The surface this nanobody covers on its target, a DUF2203 domain-containing protein, spans helices, strands and loops, and mixes hydrophobic side chains with charged ones. All structures here are computer models, and all binding effects are predicted from them rather than measured.

Target: MRLFTLKEANEIIKELRPLLLPVVQTARRWDSLTPQEMEEMERQAEWLLKAAAEMGFIIRDFVNGIVDFPAVTKNGEFVYLCWKVDEPEVMFYHGPEGFRGRRRINPELFQ

Starting binder: QVQLVESGGGLVRPGGSLRLSCAASGSTSRINNAGWYRQAPGKQRELVARILSIGMRLYADSVKGRFTISRDNAKNAVYLQMNSLKPEDTAVYYCNASLPDNPSVEYWGQGTQVTVSS

Predicted structure:
Amino acid sequence: MRLFTLKEANEIIKELRPLLLPVVQTARRWDSLTPQEMEEMERQAEWLLKAAAEMGFIIRDFVNGIVDFPAVTKNGEFVYLCWKVDEPEVMFYHGPEGFRGRRRINPELFQ
Amino acid sequence: QVQLVESGGGLVRPGGSLRLSCAASGSTSRINNAGWYRQAPGKQRELVARILSIGMRLYADSVKGRFTISRDNAKNAVYLQMNSLKPEDTAVYYCNASLPDNPSVEYWGQGTQVTVSS
């Protein structure tokens, strides 16, 4: 499993945001999609899932645009740096409690 | 606490069919992403099929054309229709799912045995 630094995660989301945001926006209106729009969204989502797997980060949810980056704190604790596509940068992390329990990043815990 | 319960496993001859079911209980939220994994003795657990919140379905190459994943949002359940079963499909099948408000947390069922034998 690849581990990401905060800097690496913030670099990746600069490239990821313009690709992920259109998929998320389309997914939010999925009840009204034509078959053609659905097929295009599915193709884009599949490409993103393959890219994420190759790079080692996780797209958790296309409806809300939630992305997790495996990381380790300076204390050696295994966590996820967590980004939601409408957030300007990676500002939160969580452990096993997941997205719902995410905490604001403390600079002393990460590089 | 969410619990996933698999059912529908059993013994079947090669060429036969089974339908696996996975019901989520203990949650008022609809299942978000869900999937089926399988593990044969001495092997790593592997993905069989997934169904995403956006409706997209993904299959392992070894099961494409034979297995179909689906879900019933009203029953909060996920299904795996398994046709043209082969001996190499023999495994314990596990249901996996997440919820929309906390998609980083994955829930696992305890598994159901599928045995394909002459």
């Amino acid at each position: 499993m690849r581990l990401f630094t905060l800097k690496e995660a913030n670099e990746i989301i600069k490239e990821l945001r313009p690709l992920l945001l259109p998929v998320v926006q389309t997914a939010r209106r999925w009840d009204s999609l034509t078959p053609q729009e659905m097929e295009e969204m599915e193709r884009q989502a599949e490409w993103l899932l393959k890219a994420a797997a190759e790079m080692g980060f996780i797209i958790r949810d296309f409806v809300n645009g939630i992305v997790d980056f495996p990381a380790v704190t300076k204390n050696g604790e295994f966590v996820y740096l967590c980004w939601k596509v409408d957030e300007p940068e990676v500002m939160f992390y969580h452990g096993p409690e997941g997205f719902r329990g995410r905490r604001r990043i403390n600079p002393e815990l990460f590089q | 606490q969410v619990q996933l319960v698999e059912s529908g496993g059993g013994l079947v001859r090669p060429g036969g069919s089974l339908r696996l079911s996975c019901a989520a209980s203990g949650s008022t939220s609809r299942i978000n992403n869900a999937g089926w994994y399988r593990q044969a003795p001495g092997k790593q657990r592997e993905l069989v099929a997934r169904i995403l919140s956006i409706g997209m379905r993904l299959y392992a190459d070894s099961v494409k054309g034979r297995f179909t994943i689906s879900r019933d949002n009203a029953k909060n359940a996920v299904y795996l229709q398994m046709n043209s079963l082969k001996p190499e499909d023999t495994a314990v099948y596990y249901c996996n799912a997440s919820l929309p408000d906390n998609p980083s947390v994955e829930y696992w069922g305890q598994g159901t045995q599928v045995t394909v034998s002459s």

Residues are numbered sequentially along each chain, not by an antibody scheme. Swaps are always in the binder, and each design is built on and compared with the running best.

## Design 1

Binder S53 grazes target D61 and V63, and binder R57 has no steady contact. In CDR3, N102 hydrogen-bonds to the target backbone at E97, F99 and R100, while P103 rests on target R60, D61 and I66. Does S53E+R57K+N102D+P103V enhance binding?

Yes, predicted binding improves greatly, making this the running best. E53 hydrogen-bonds to the backbone of target F62 and V63, despite the like charge of target D61 nearby. D102 retains the bonds to target F99 and R100, V103 keeps proline's neighbors, and K57 stays free. Carboxylates accept backbone hydrogen bonds well, which may explain the gain, but no swap is isolated.

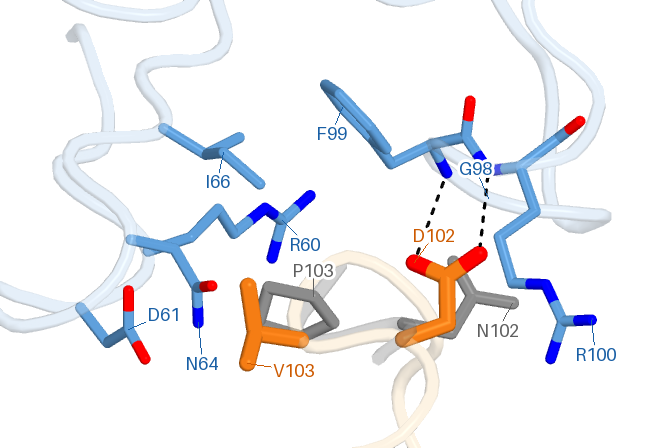
N102D+P103V near target R60, I66, F99 and R100, with old side chains gray, new ones orange and target residues blue. Each close-up shows one of several predicted models, with close polar atoms joined by dashes; the text follows the consensus of the predictions, so the two can differ.

## Design 2

In CDR1, N32 hydrogen-bonds to target D61, and N33 to the backbone of target R60. What is the net effect of N32L+N33L?

A net loss in predicted binding. L32 has no lasting contact, L33 only brushes target R60, and binder E53 loses its backbone bonds. Leucine side chains cannot hydrogen-bond, so they probably suit this polar patch poorly.

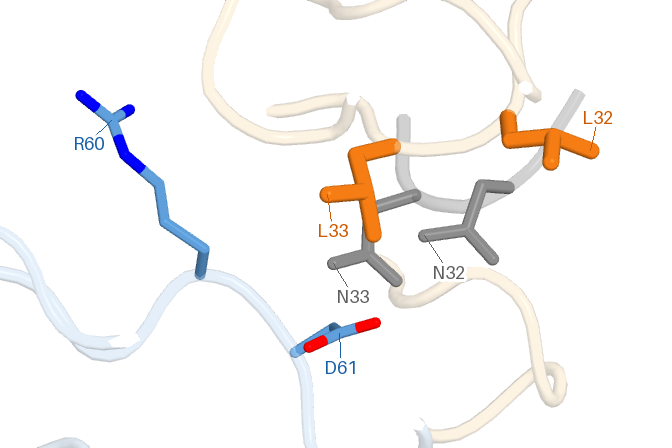
N32L+N33L beside target R60 and D61.

## Design 3

Binder E53 and D102 both hydrogen-bond to the target backbone. Is E53K+D102K a help, a hindrance, or neither?

A large predicted hindrance, and the binder can no longer be placed reliably. Lysine's side chain cannot accept hydrogen bonds, so either anchor, or both, may fail.

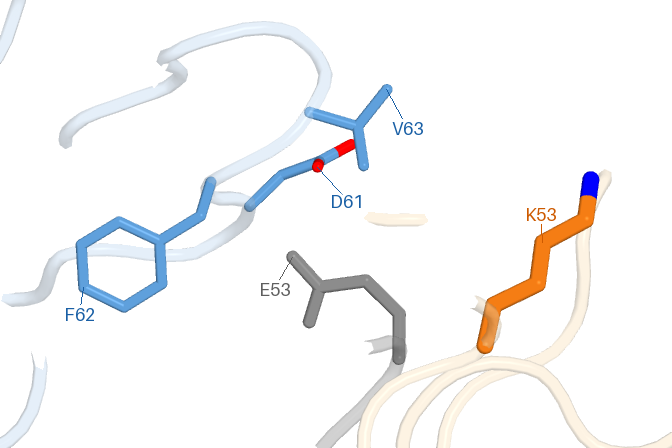
E53K beside target D61, F62 and V63.

## Design 4

Binder N33 bonds to the backbone of target R60, and binder D101 skims target R100. After N33S+D101E, does the binder bind more or less avidly?

More avidly, the prediction says, and both swaps carry forward. S33 has no steady contact, while E101 makes a backbone hydrogen bond to target R100. That bond may outweigh the lost one, though the two effects cannot be separated.

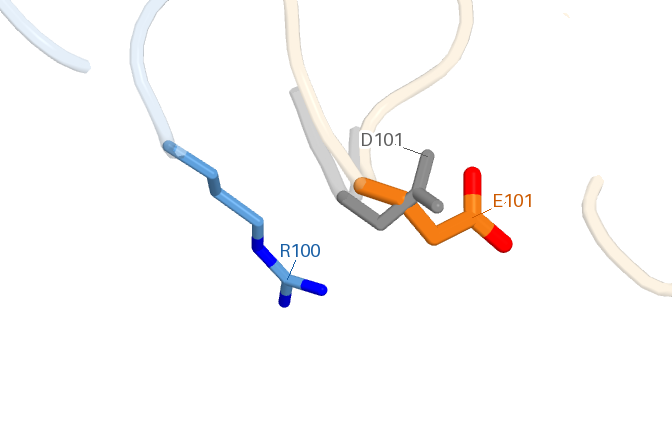
D101E beside target R100.

## Design 5

In CDR2, L52 lightly touches target L49 and F62. Which bin fits L52T: stronger binder, weaker binder, or no change?

Stronger binder, as modelled, and the new running best. T52 packs against target L49, binder R50 gains backbone bonds to target I59 and R60, and binder I54 reaches target W30. The shorter side chain may let CDR2 settle closer.

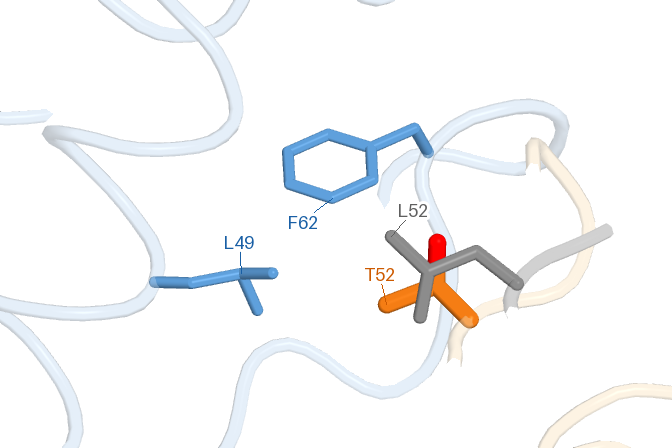
L52T beside target L49 and F62.

## Design 6

Binder T52 now rests on target L49. What does T52F do to target engagement?

Much weaker engagement is predicted. F52 contacts target L49 and F62, but binder R50 loses its bond to target I59, and binder E106 its bond to target Y80. The bulky ring probably disturbs the surrounding fit.

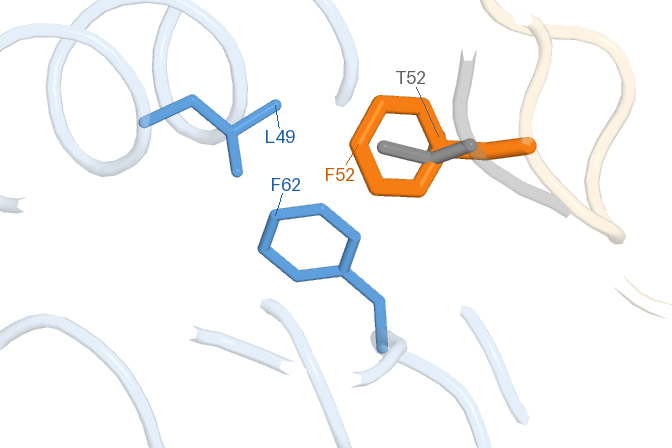
T52F beside target L49 and F62.

## Design 7

T52V replaces the threonine against target L49 with a similar shape lacking the hydroxyl. Does it enhance binding?

No, predicted binding is about the same, so T52 stays. V52 lies against target L49 and F62. A compact, beta-branched shape seems to matter more here than polarity.

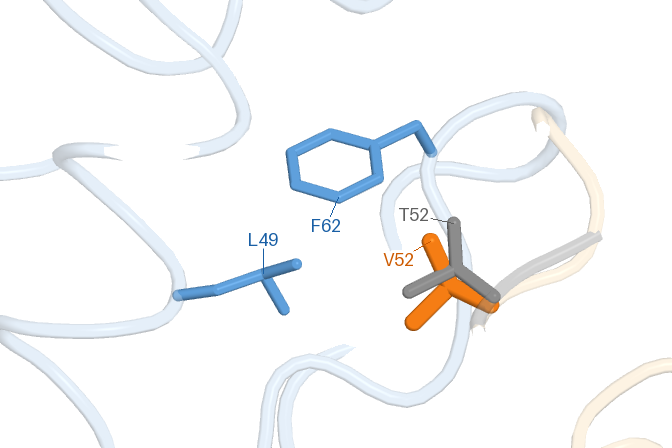
T52V beside target L49 and F62.

## Design 8

Binder D102 sits against target G98 and F99 and bonds to the target backbone at F99 and R100. What is the net effect of D102S?

A large loss in computed binding. S102 merely grazes target R100, and binder V103 leaves target R60. Serine is probably too short to hold this loop as aspartate or asparagine does.

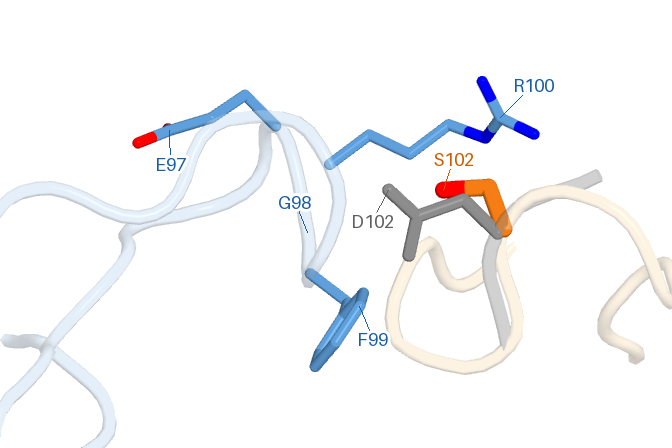
D102S beside target E97, G98, F99 and R100.

## Design 9

Binder I54 nestles against target W30 and F62. What is the verdict on I54Y: help, hindrance, or neither?

A severe hindrance, by prediction. Y54 bonds to the backbone of target A27 and contacts target W30 and V63, but leaves target F62, while binder T52 leaves target L49. The larger side chain likely displaces CDR2.

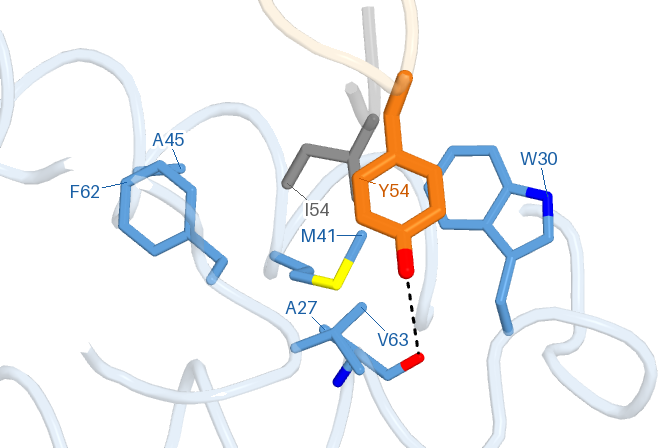
I54Y among target A27, W30, F62 and V63.

## Design 10

Binder R50 bonds to the backbone of target I59 and R60, and binder S104 bonds to target D68. After R50G+S104D, is binding more or less avid?

Far less avid, in the model. G50 makes no stable contact. D104 gains a salt bridge to target R60 and a hydrogen bond to target H94, but lies near the negative target D68. Lost backbone bonds, charge repulsion or both could be responsible.

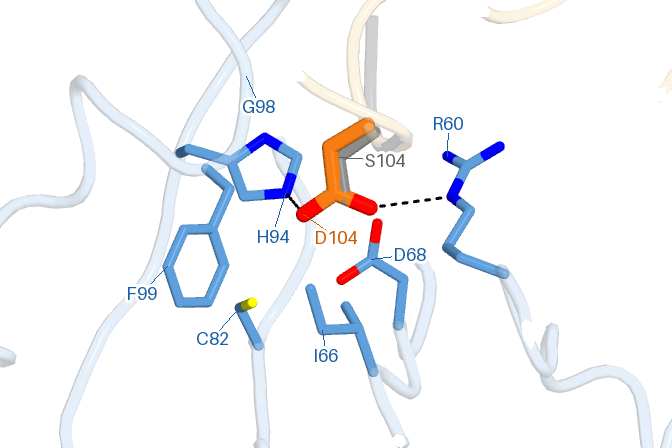
S104D among target R60, D68 and H94.

## Design 11

I54N replaces the isoleucine against target W30 and F62 with a polar residue. Is the result a stronger binder, a weaker binder, or no change?

A weaker binder is predicted. Like tyrosine, N54 bonds to the backbone of target A27 but leaves target F62, and binder T52 again loses target L49. The new bond apparently cannot repay the lost hydrophobic packing.

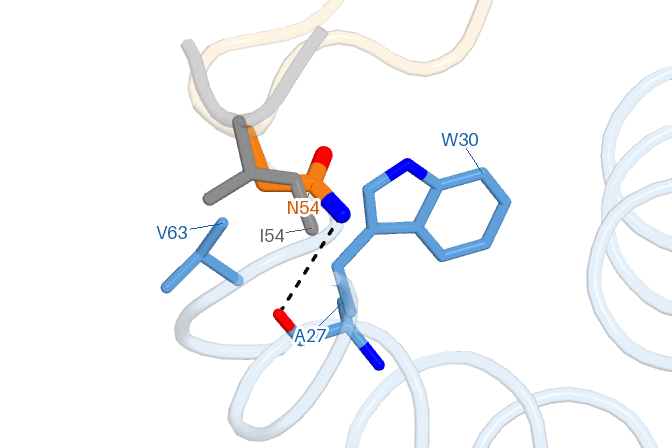
I54N near target A27, W30 and V63, with the old binder overlaid on the new pose.

## Design 12

Binder S33 brushes target R60, E53 holds the backbone of target F62 and V63, E101 bonds to target R100, and S104 to target D68. What does S33N+E53S+E101P+S104T do to engagement?

Expected engagement is far weaker. No dependable bound structure emerges, so contacts cannot explain the loss or single out a swap.

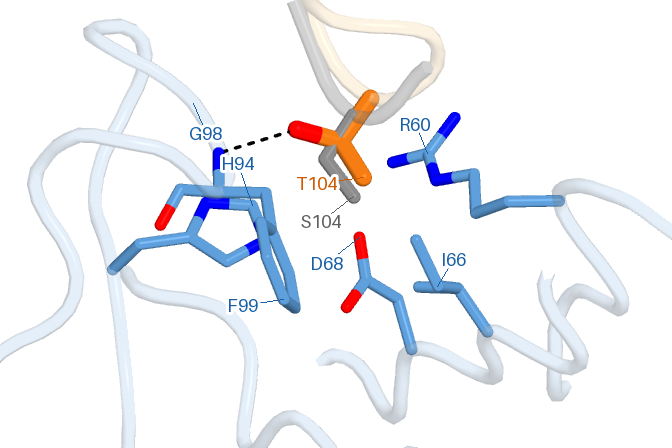
S104T among target R60, D68, G98 and F99.

## Design 13

Binder S33 scarcely meets target R60, while binder I54 leans on target W30 and F62. Does S33R+I54L enhance binding?

No, it sharply reduces predicted binding. R33 bonds to the backbone of target R60 but brings two positive charges together, and binder R50 loses its own bond there. L54 trades target F62 for V63. Repulsion and altered packing are both plausible causes.

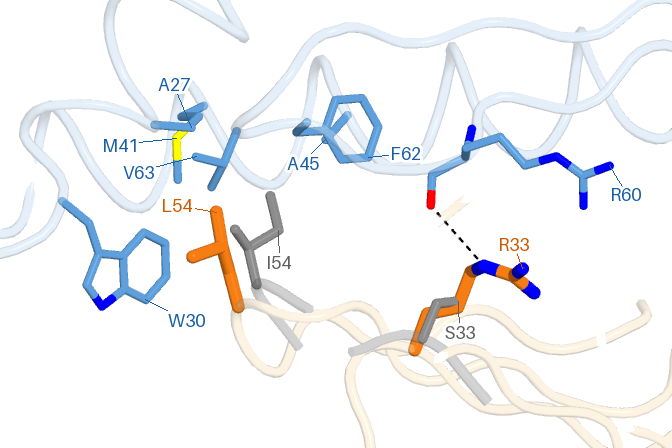
S33R+I54L with target W30, R60, F62 and V63.

## Design 14

Binder T52 contacts target L49, and binder E53 grips the backbone of target F62 and V63. What is the net effect of restoring the starting residues with T52L+E53S?

A large predicted loss. L52 shifts to target F62, S53 only skims target V63, and binder R50 loses its backbone bonds. This fits the earlier gain from L52T and suggests, without isolating it, a role for E53.

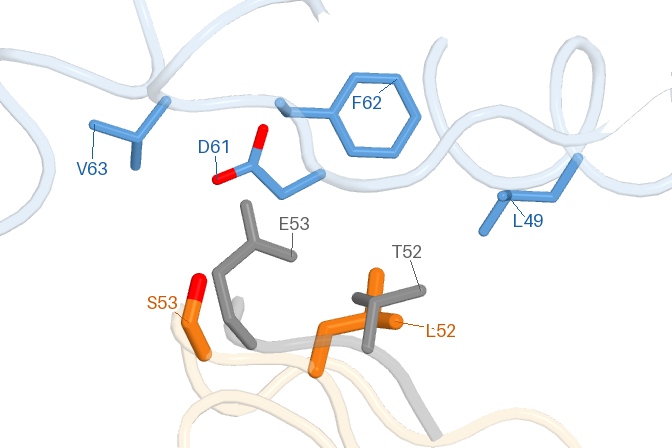
T52L+E53S beside target L49, D61, F62 and V63.

## Design 15

Binder S33 grazes target R60, R50 bonds to target I59 and R60, T52 meets target L49, and I54 meets target W30 and F62. Is S33T+R50H+T52S+I54V a help, a hindrance, or neither?

A hindrance, as computed. T33 and H50 make only glancing contacts, S52 has no steady partner, and V54 keeps just target W30. The smaller CDR2 side chains probably fall short of their partners.

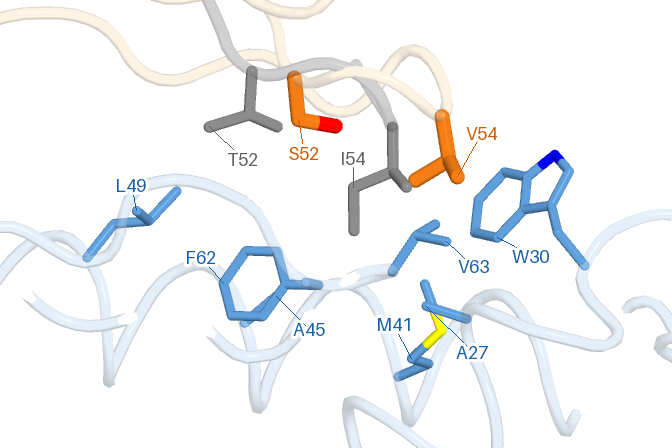
T52S+I54V near target W30, L49 and F62.

## Design 16

Binder S33 skims target R60, T52 rests on target L49, E53 bonds to target F62 and V63, and S104 to target D68. After S33N+T52L+E53S+S104P, is binding more or less avid?

Far less avid, by prediction, with no reliable placement from which to read contacts. Proline lacks serine's hydroxyl and constrains the backbone, but the design also includes the already unfavorable T52L+E53S.

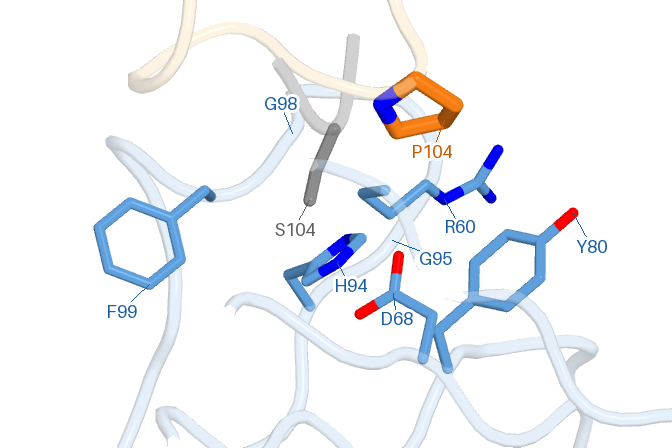
S104P among target R60, D68, H94 and F99.

## What the target wants

Design 5 is the overall best, predicted to bind far better than the start. It carries N33S+L52T+S53E+R57K+D101E+N102D+P103V.

Final binder: QVQLVESGGGLVRPGGSLRLSCAASGSTSRINSAGWYRQAPGKQRELVARITEIGMKLYADSVKGRFTISRDNAKNAVYLQMNSLKPEDTAVYYCNASLPEDVSVEYWGQGTQVTVSS

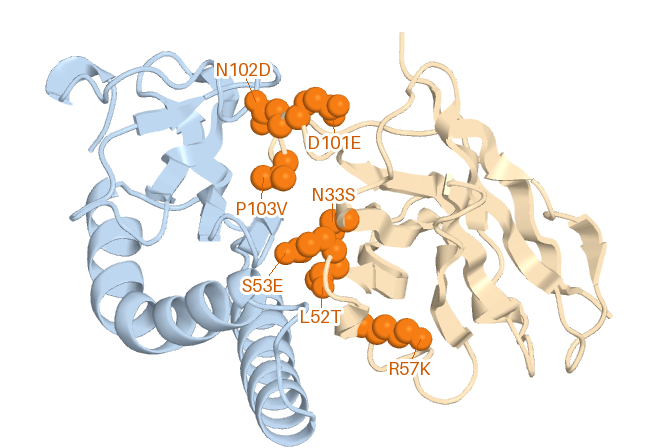
The final complex, with the target pale blue, the binder pale orange and side chains that differ from the start as orange spheres.

The predictions favor a binder that hydrogen-bonds to exposed target backbone: R50 to target I59 and R60, E53 to target F62 and V63, and D102 to target F99 and R100. Of these, only D102 is tested alone. They also favor closely sized packing in CDR2, with threonine or valine at 52 against target L49 and isoleucine at 54 against target W30 and F62. In CDR3, the favored design keeps the small S104 bonded to target D68, and E106 in a salt bridge with target R60.

The predictions disfavor bulk at binder position 52, tyrosine or asparagine at 54, and serine at 102. Combined swaps also caution, less specifically, against lysines at 53 and 102, leucines at 32 and 33, and replacing R50 or S104. A new contact seems worth little when it costs the ones around it.